# Nanobody design against a cupin domain-containing protein from Alphaproteobacteria

Target sequence: MAELLVGPTPQCRNHGDYKSSDGELMVGTWDSTPYYRRAMAYRHYELMYLLDGGVTFIDAAGTEGTFVKEDIFLVEQGASCSWDSQVHVKKVYCIYRPA

Starting nanobody, numbered sequentially along the chain: QVQLVESGGGLVQPGGSLRLSCAASRSILSFYDTGWYRQAPGKERESVASHDVFGDTDYADSVKGRFTISRDNAKNTVYLQMNSLKPEDTAVYYCTTSTVHSPVISWGQGTQVTVSS

Modelled complex:
Amino acid sequence: MAELLVGPTPQCRNHGDYKSSDGELMVGTWDSTPYYRRAMAYRHYELMYLLDGGVTFIDAAGTEGTFVKEDIFLVEQGASCSWDSQVHVKKVYCIYRPA
Amino acid sequence: QVQLVESGGGLVQPGGSLRLSCAASRSILSFYDTGWYRQAPGKERESVASHDVFGDTDYADSVKGRFTISRDNAKNTVYLQMNSLKPEDTAVYYCTTSTVHSPVISWGQGTQVTVSS
Repeated sequence: MAELLVGPTPQCRNHGDYKSSDGELMVGTWDSTPYYRRAMAYRHYELMYLLDGGVTFIDAAGTEGTFVKEDIFLVEQGASCSWDSQVHVKKVYCIYRPA
Repeated sequence: QVQLVESGGGLVQPGGSLRLSCAASRSILSFYDTGWYRQAPGKERESVASHDVFGDTDYADSVKGRFTISRDNAKNTVYLQMNSLKPEDTAVYYCTTSTVHSPVISWGQGTQVTVSS
């Protein structure tokens, strides 16, 4: 994970609000200063609701998705995409990883 | 900010065992990936073992079958059980945490393990 970082190390904060007893579902909030992360394969589904900032994802096919404050979107399990945030980002997340 | 404090390092003979502990300053482990890295003198830091937020573990080939990572979320503590120790296991061992959302790894200050006759 850290080996995928390009450039200065960001400052991130995570606050976990809920984790199901089977560990499959997690809900929380997260925020970070800007950073670029090379493509990572997602081991889980992640629904993101951006509370502030914006981020651009680029998948393996080169398709870009740019999301901003108030956007709600899903990164599917198995997706391989990069993260590019040029401003502070804050999000609510819901993570699901079926057994 | 999460503080990580390693303990349990020391001098041990080849073939011996040690158990490293890593105490986290907050109740965090259920939402964090955790791991152990080591750095021997004159070498680059290398991953030894990891335990992700979903419960999956992974090990460096050089330690598979000898080292076991575990954790106790109620105590906010990560463990590394090291068996069948070899001189090449001599290193400073670092406990780490990260979230699935962040490329940032938090590091402890390290604990020395020395395997020597």

All structures and binding effects described here come from computation rather than experiment.

## 1. Positions 52 and 54

Binding was evaluated for D to E at position 52 with F to L at position 54, which together hurt predicted binding severely. In the starting binder's CDR2, D52 formed a salt bridge with target R43, and F54 lay against target M26, H44, I95 and R97. The mutant could not be placed reliably, and neither replacement could be blamed individually.

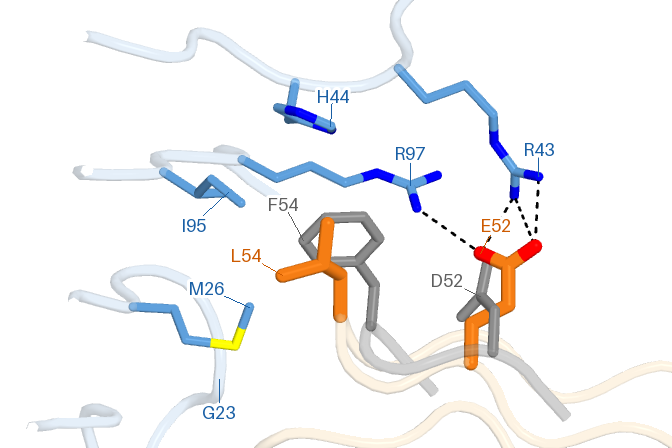
D to E at position 52 and F to L at position 54 near target M26, R43, H44, I95 and R97, with old side chains gray, new ones orange and target residues blue. Throughout, dashed lines are the polar contacts of just the one model drawn; some don't hold up in repeat predictions, and the text doesn't count them.

## 2. Positions 32 and 102

The mutant with Y to V at position 32 and S to W at position 102 was indistinguishable from the current lead in predicted binding. In CDR1, Y32 had grazed target N14, while V32 made no lasting contact. In CDR3, the larger W102 reached target M1, A2 and L4, but binder V100 lost target H44. The gains and losses may have cancelled.

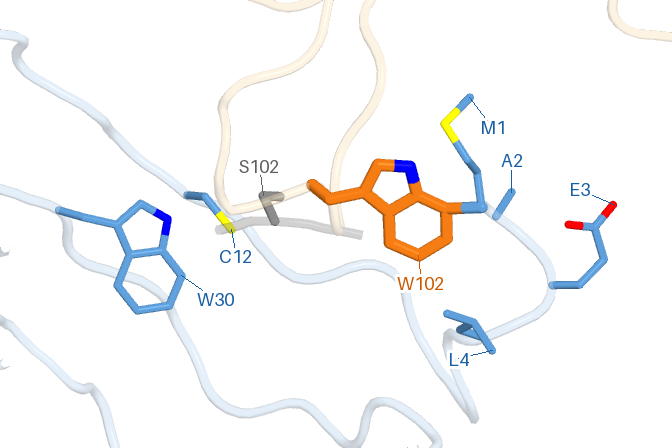
S to W at position 102, near target M1, A2, L4 and W30.

## 3. Positions 33 and 102

In computed binding, D to R at position 33 with S to H at position 102 was a step backward. Binder D33 had brushed target R43, whereas R33 only brushed target M1. H102 met target W30 and W83 and hydrogen-bonded to Y35 and K91. These added contacts did not explain the decline, though a positive charge at position 33 may have been unwelcome near the target's arginine.

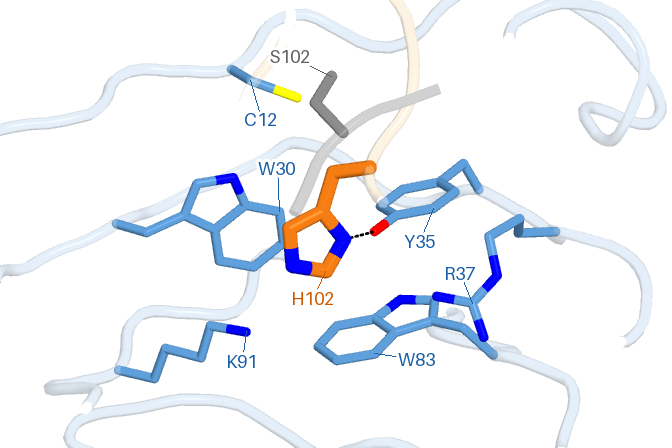
S to H at position 102, near target W30, Y35, W83 and K91.

## 4. Positions 31 and 103

Combining F to H at position 31 with P to I at position 103 weakened predicted binding. In CDR1, H31 kept the phenylalanine's contacts with target G16, Y18 and K19. In CDR3, I103 retained target P10 and Y35 but traded L5 for C12, and binder V100 lost target H44. Either the more polar ring or the loss of proline's rigidity could have been responsible.

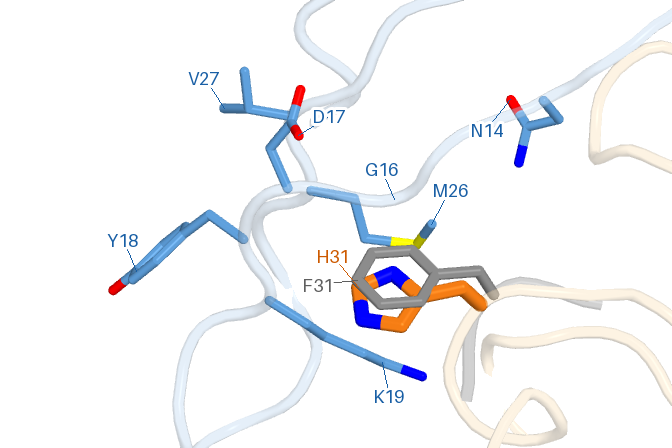
F to H at position 31, near target G16, Y18 and K19.

## 5. Position 54

Set against the current lead, the mutant with F to T at position 54 was predicted to bind far less well. It found no dependable placement. The small, polar threonine probably could not cover the surface that F54 occupied among target M26, H44, I95 and R97.

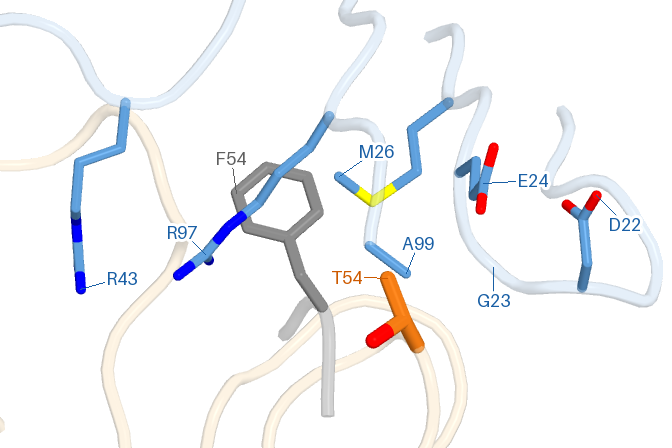
F to T at position 54, near target M26, R43 and R97.

## 6. Position 54

For modelled binding, F to L at position 54 on its own was a large step backward. The binding geometry again became uncertain, so this replacement could account for the result of mutant 1. Hydrophobicity alone seemed insufficient, perhaps because a flat aromatic face fits better against target H44 and R97.

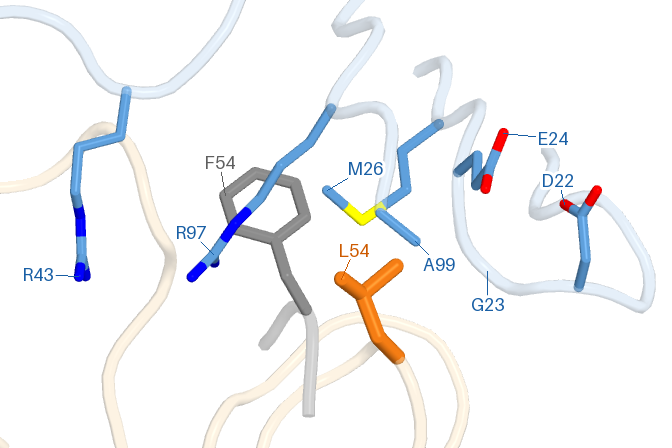
F to L at position 54, near target M26, R43 and R97.

## 7. Position 30

Replacing S with L at position 30 neither helped nor hurt predicted binding. This CDR1 residue kept its backbone hydrogen bond to target K19. The leucine side chain also rested against that lysine, with no evident benefit.

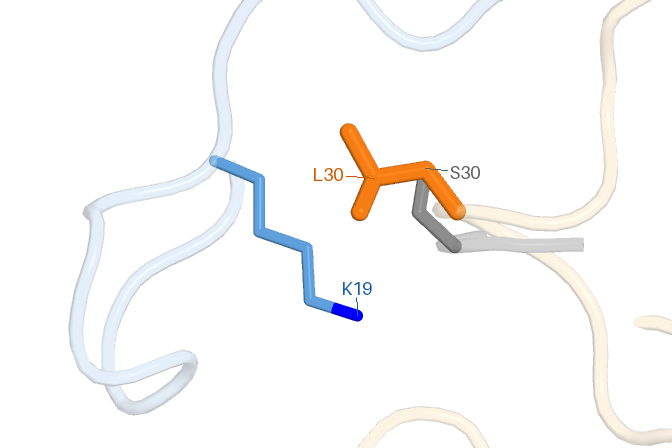
S to L at position 30, beside target K19.

## 8. Positions 33 and 54

The mutant with D to N at position 33 and F to I at position 54 was far inferior to the current lead in computed binding. No trustworthy complex emerged. Binder D33 had only grazed target R43, so the missing F54 ring was the likelier cause, although the replacements were not separated.

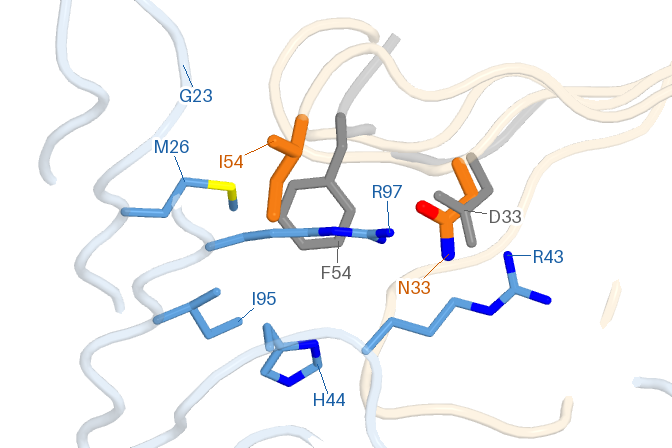
D to N at position 33 and F to I at position 54, near target M26, R43, H44, I95 and R97.

## 9. Position 103

In predicted binding, P to V at position 103 was neither a gain nor a loss. P103 had sat against target L5, P10 and Y35, while valine kept P10 and reached R37. Binder V100 lost target H44 without apparent cost. A compact nonpolar residue could evidently stand in for proline.

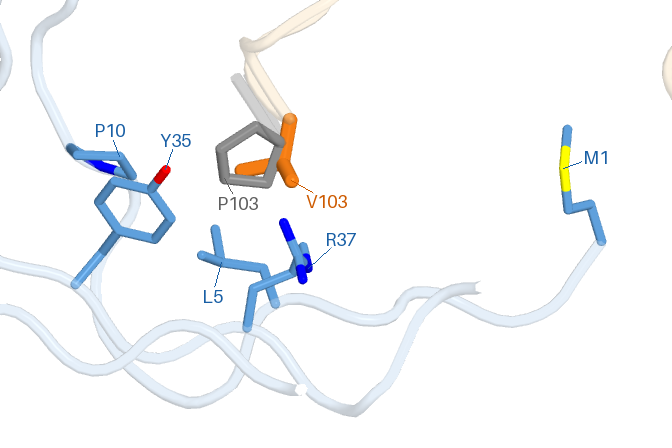
P to V at position 103, near target L5, P10, Y35 and R37.

## 10. Position 30

Binding was computed for S to A at position 30, which made no clear difference. The backbone hydrogen bond to target K19 survived. As with leucine, this suggested that the main chain did the work here and the serine hydroxyl was dispensable.

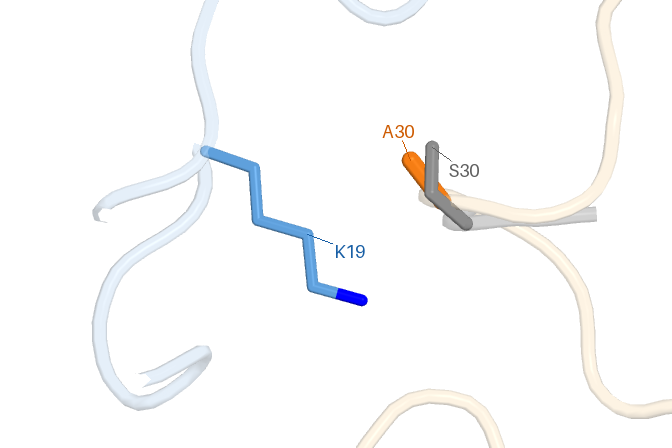
S to A at position 30, beside target K19.

## 11. Position 103

The mutant with P to L at position 103 fell below the current lead in predicted binding. Leucine kept target L5 and Y35 but lost P10, which both proline and valine had touched. The longer side chain may have fitted this patch less snugly.

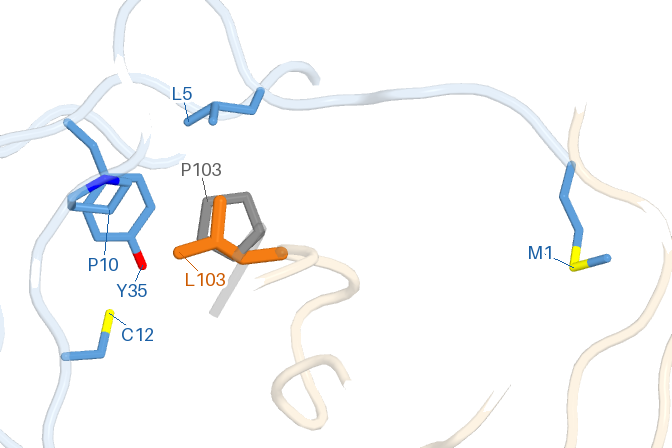
P to L at position 103, near target L5, P10 and Y35.

## 12. Positions 31 and 103

In modelled binding, F to I at position 31 with P to I at position 103 was a major setback. The binder's placement became unreliable. Because mutant 4 had held its place with I103 and a histidine at position 31, suspicion fell on the loss of a ring beside target G16, Y18 and K19.

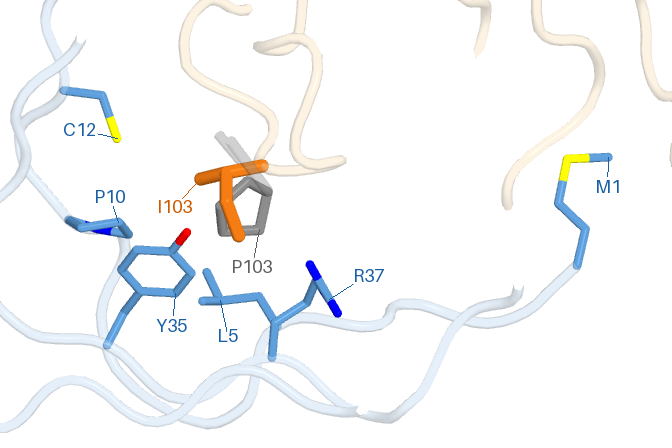
P to I at position 103, near target L5, P10, C12 and Y35.

## 13. Position 31

Replacing F with V at position 31 hurt predicted binding badly. This single change left no credible binding arrangement. A short, branched side chain probably could not span the target strand at G16, Y18 and K19 as a flat ring did.

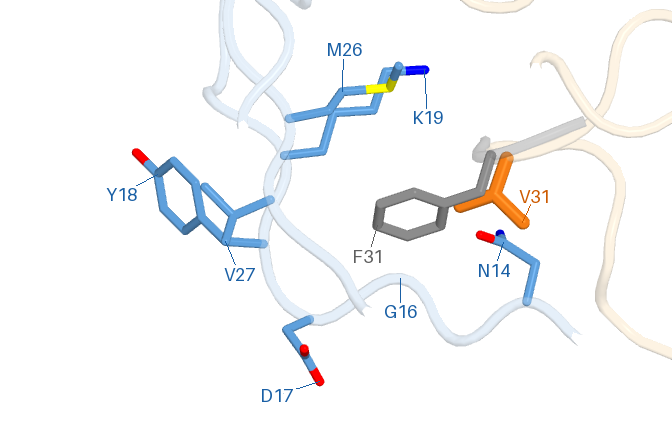
F to V at position 31, near target G16, Y18 and K19.

## 14. Positions 30 and 101

The mutant with S to I at position 30 and H to N at position 101 was superior in predicted binding and became the current lead. I30 kept the backbone hydrogen bond to target K19 and added side-chain contact with it. In CDR3, H101 had touched target W30, K91 and Y93 and hydrogen-bonded to E46, whereas N101 retained only W30.

The contacts did not readily explain the gain. The earlier neutral results at position 30 hinted that N101 mattered, but neither replacement was tested alone.

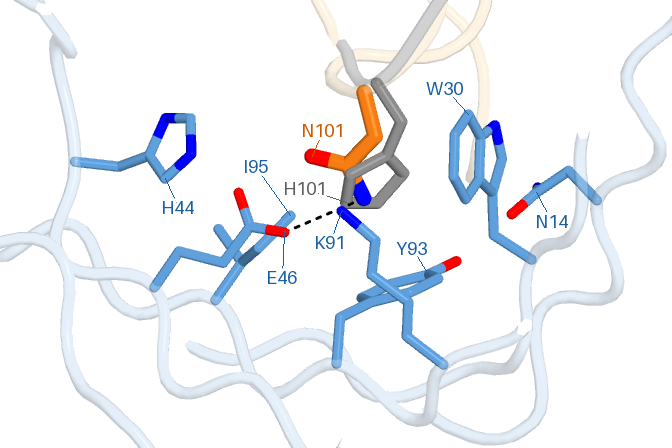
H to N at position 101, near target W30, E46, K91 and Y93.

## 15. Positions 31 and 101

In computed binding, F to K at position 31 with N to D at position 101 was a large step backward. The mutant had no well-defined position on the target. K31 removed the ring that lay against target G16, Y18, K19 and now M26, and may have been repelled by K19. Any separate cost of placing an aspartate near target W30 remained unknown.

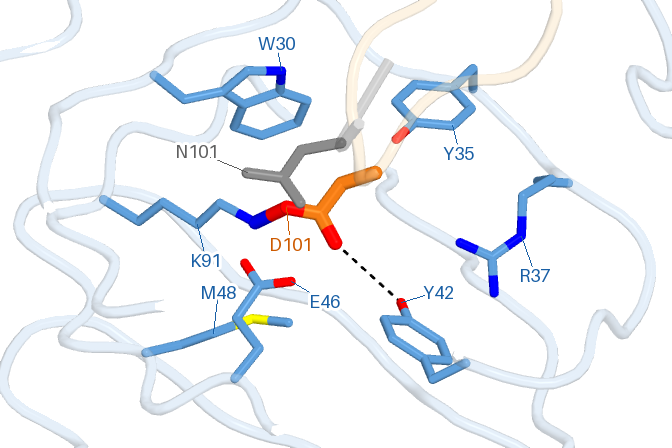
N to D at position 101, near target W30, E46 and K91.

## 16. Position 54

Binding was evaluated for F to G at position 54, which sharply lowered predicted affinity. Glycine left no side chain to meet target H44, I95 and R97, and the complex could not be modelled with confidence. This again pointed to a need for the ring.

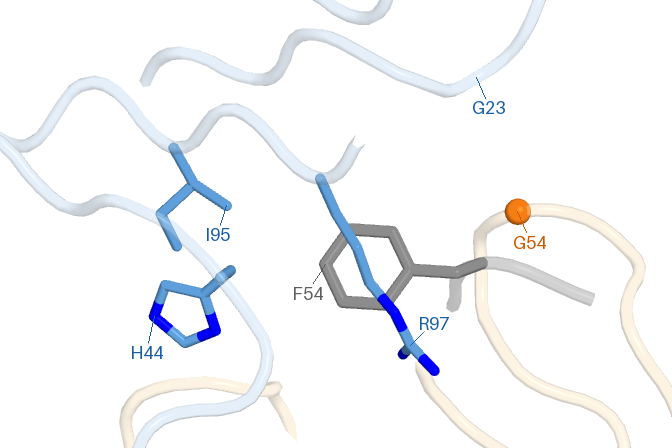
F to G at position 54, near target H44, I95 and R97.

## 17. Position 99

The mutant with T to G at position 99 was far superior in predicted binding and became the current lead. In CDR3, T99 had pressed against target N14, which glycine only skimmed. CDR1 engaged that residue instead: binder F31 made a backbone hydrogen bond to it, and binder Y32 lay against it and hydrogen-bonded to its backbone. Removing the threonine side chain probably made room for these interactions.

Binder R71 also ceased to sit near the like-charged target K19. The gain came despite binder D52 losing its salt bridge to target R43 and binder V104 losing target P10.

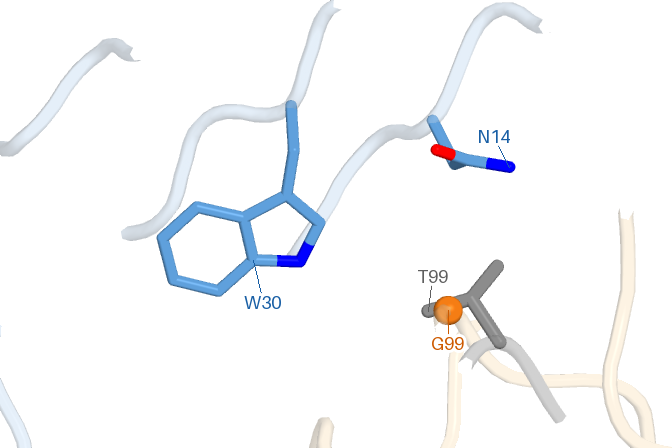
T to G at position 99, near target N14 and W30.

## 18. Positions 101 and 103

In predicted binding, N to L at position 101 with P to D at position 103 was a steep decline. In the current lead, N101 touched target M40 and made a backbone hydrogen bond to target R37, whereas L101 lay against target E46 and K91. D103 kept almost none of proline's contact with target L5, P10, C12 and Y35. Both residues seemed mismatched, one nonpolar among charges and the other charged at a largely nonpolar patch.

Elsewhere, binder D52 replaced D58 as a partner of target R43, and binder V104 gained target P10 and C12. Binder F31 lost target M26, and binder Y37 lost its hydrogen bond to the backbone of target A2.

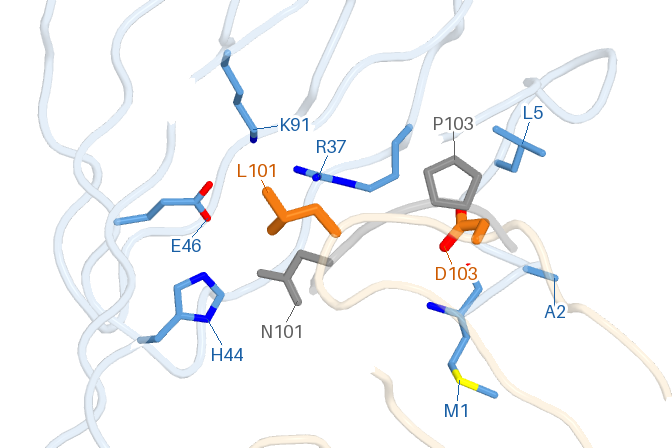
N to L at position 101 and P to D at position 103, near target L5, R37, E46 and K91.

## 19. Position 103

Replacing P with E at position 103 greatly weakened predicted binding. The binder shifted, and glutamate made only glancing contact with target L5, W30, R37 and M40. Binder N101 lost target M40, binder S102 lost target W30, and binder D52 again displaced D58 at target R43. The patch that held proline appeared to accommodate a negative charge poorly.

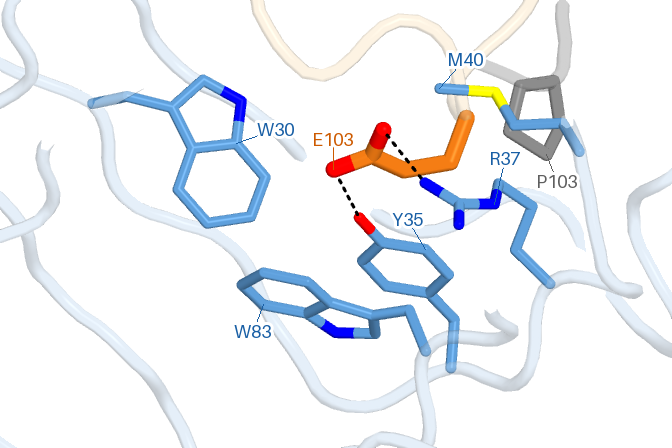
P to E at position 103, with the old binder laid onto the new pose, near target W30, Y35, R37 and M40.

## The final design and what the target favors

Mutant 17 was the best design overall, carrying S to I at position 30, T to G at position 99 and H to N at position 101. It had a confidently modelled interface and was predicted to bind far better than the starting nanobody.

Final sequence: QVQLVESGGGLVQPGGSLRLSCAASRSILIFYDTGWYRQAPGKERESVASHDVFGDTDYADSVKGRFTISRDNAKNTVYLQMNSLKPEDTAVYYCTTSGVNSPVISWGQGTQVTVSS

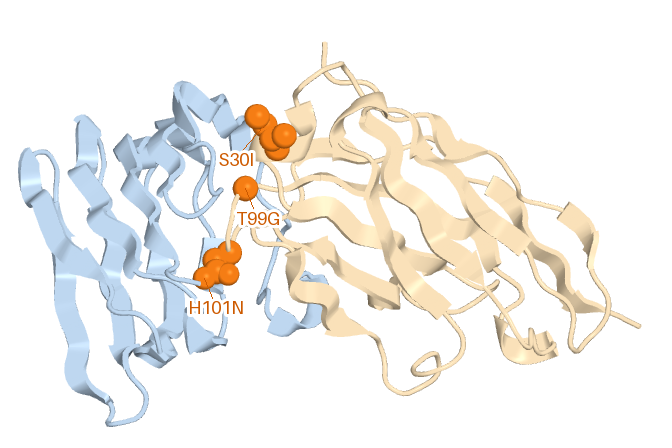
The whole final complex, with the target pale blue, the binder pale orange and side chains that differ from the start as orange spheres.

The predictions favored two aromatic anchors on the binder: F31 against target G16, Y18, K19 and M26, and F54 against target H44, I95 and R97. Binder positions 30 and 53 made backbone hydrogen bonds to target K19, and position 30 tolerated small or aliphatic side chains. Acidic CDR2 residues complemented the target's arginines, with D52 and D56 pairing with R97, and D56 and D58 with R43, though their individual contributions were not isolated.

In CDR3, the predictions favored glycine at position 99, apparently leaving target N14 accessible to binder F31 and Y32. Asparagine suited position 101 near target R37 and M40, although it arrived together with I30. Position 103 called for a compact nonpolar residue against target L5, P10, C12 and Y35, either proline or, in the starting background, valine.

The changes to avoid, by these predictions, were nonaromatic residues at position 31 or 54, leucine or an acidic residue at position 103, and a return to threonine at position 99.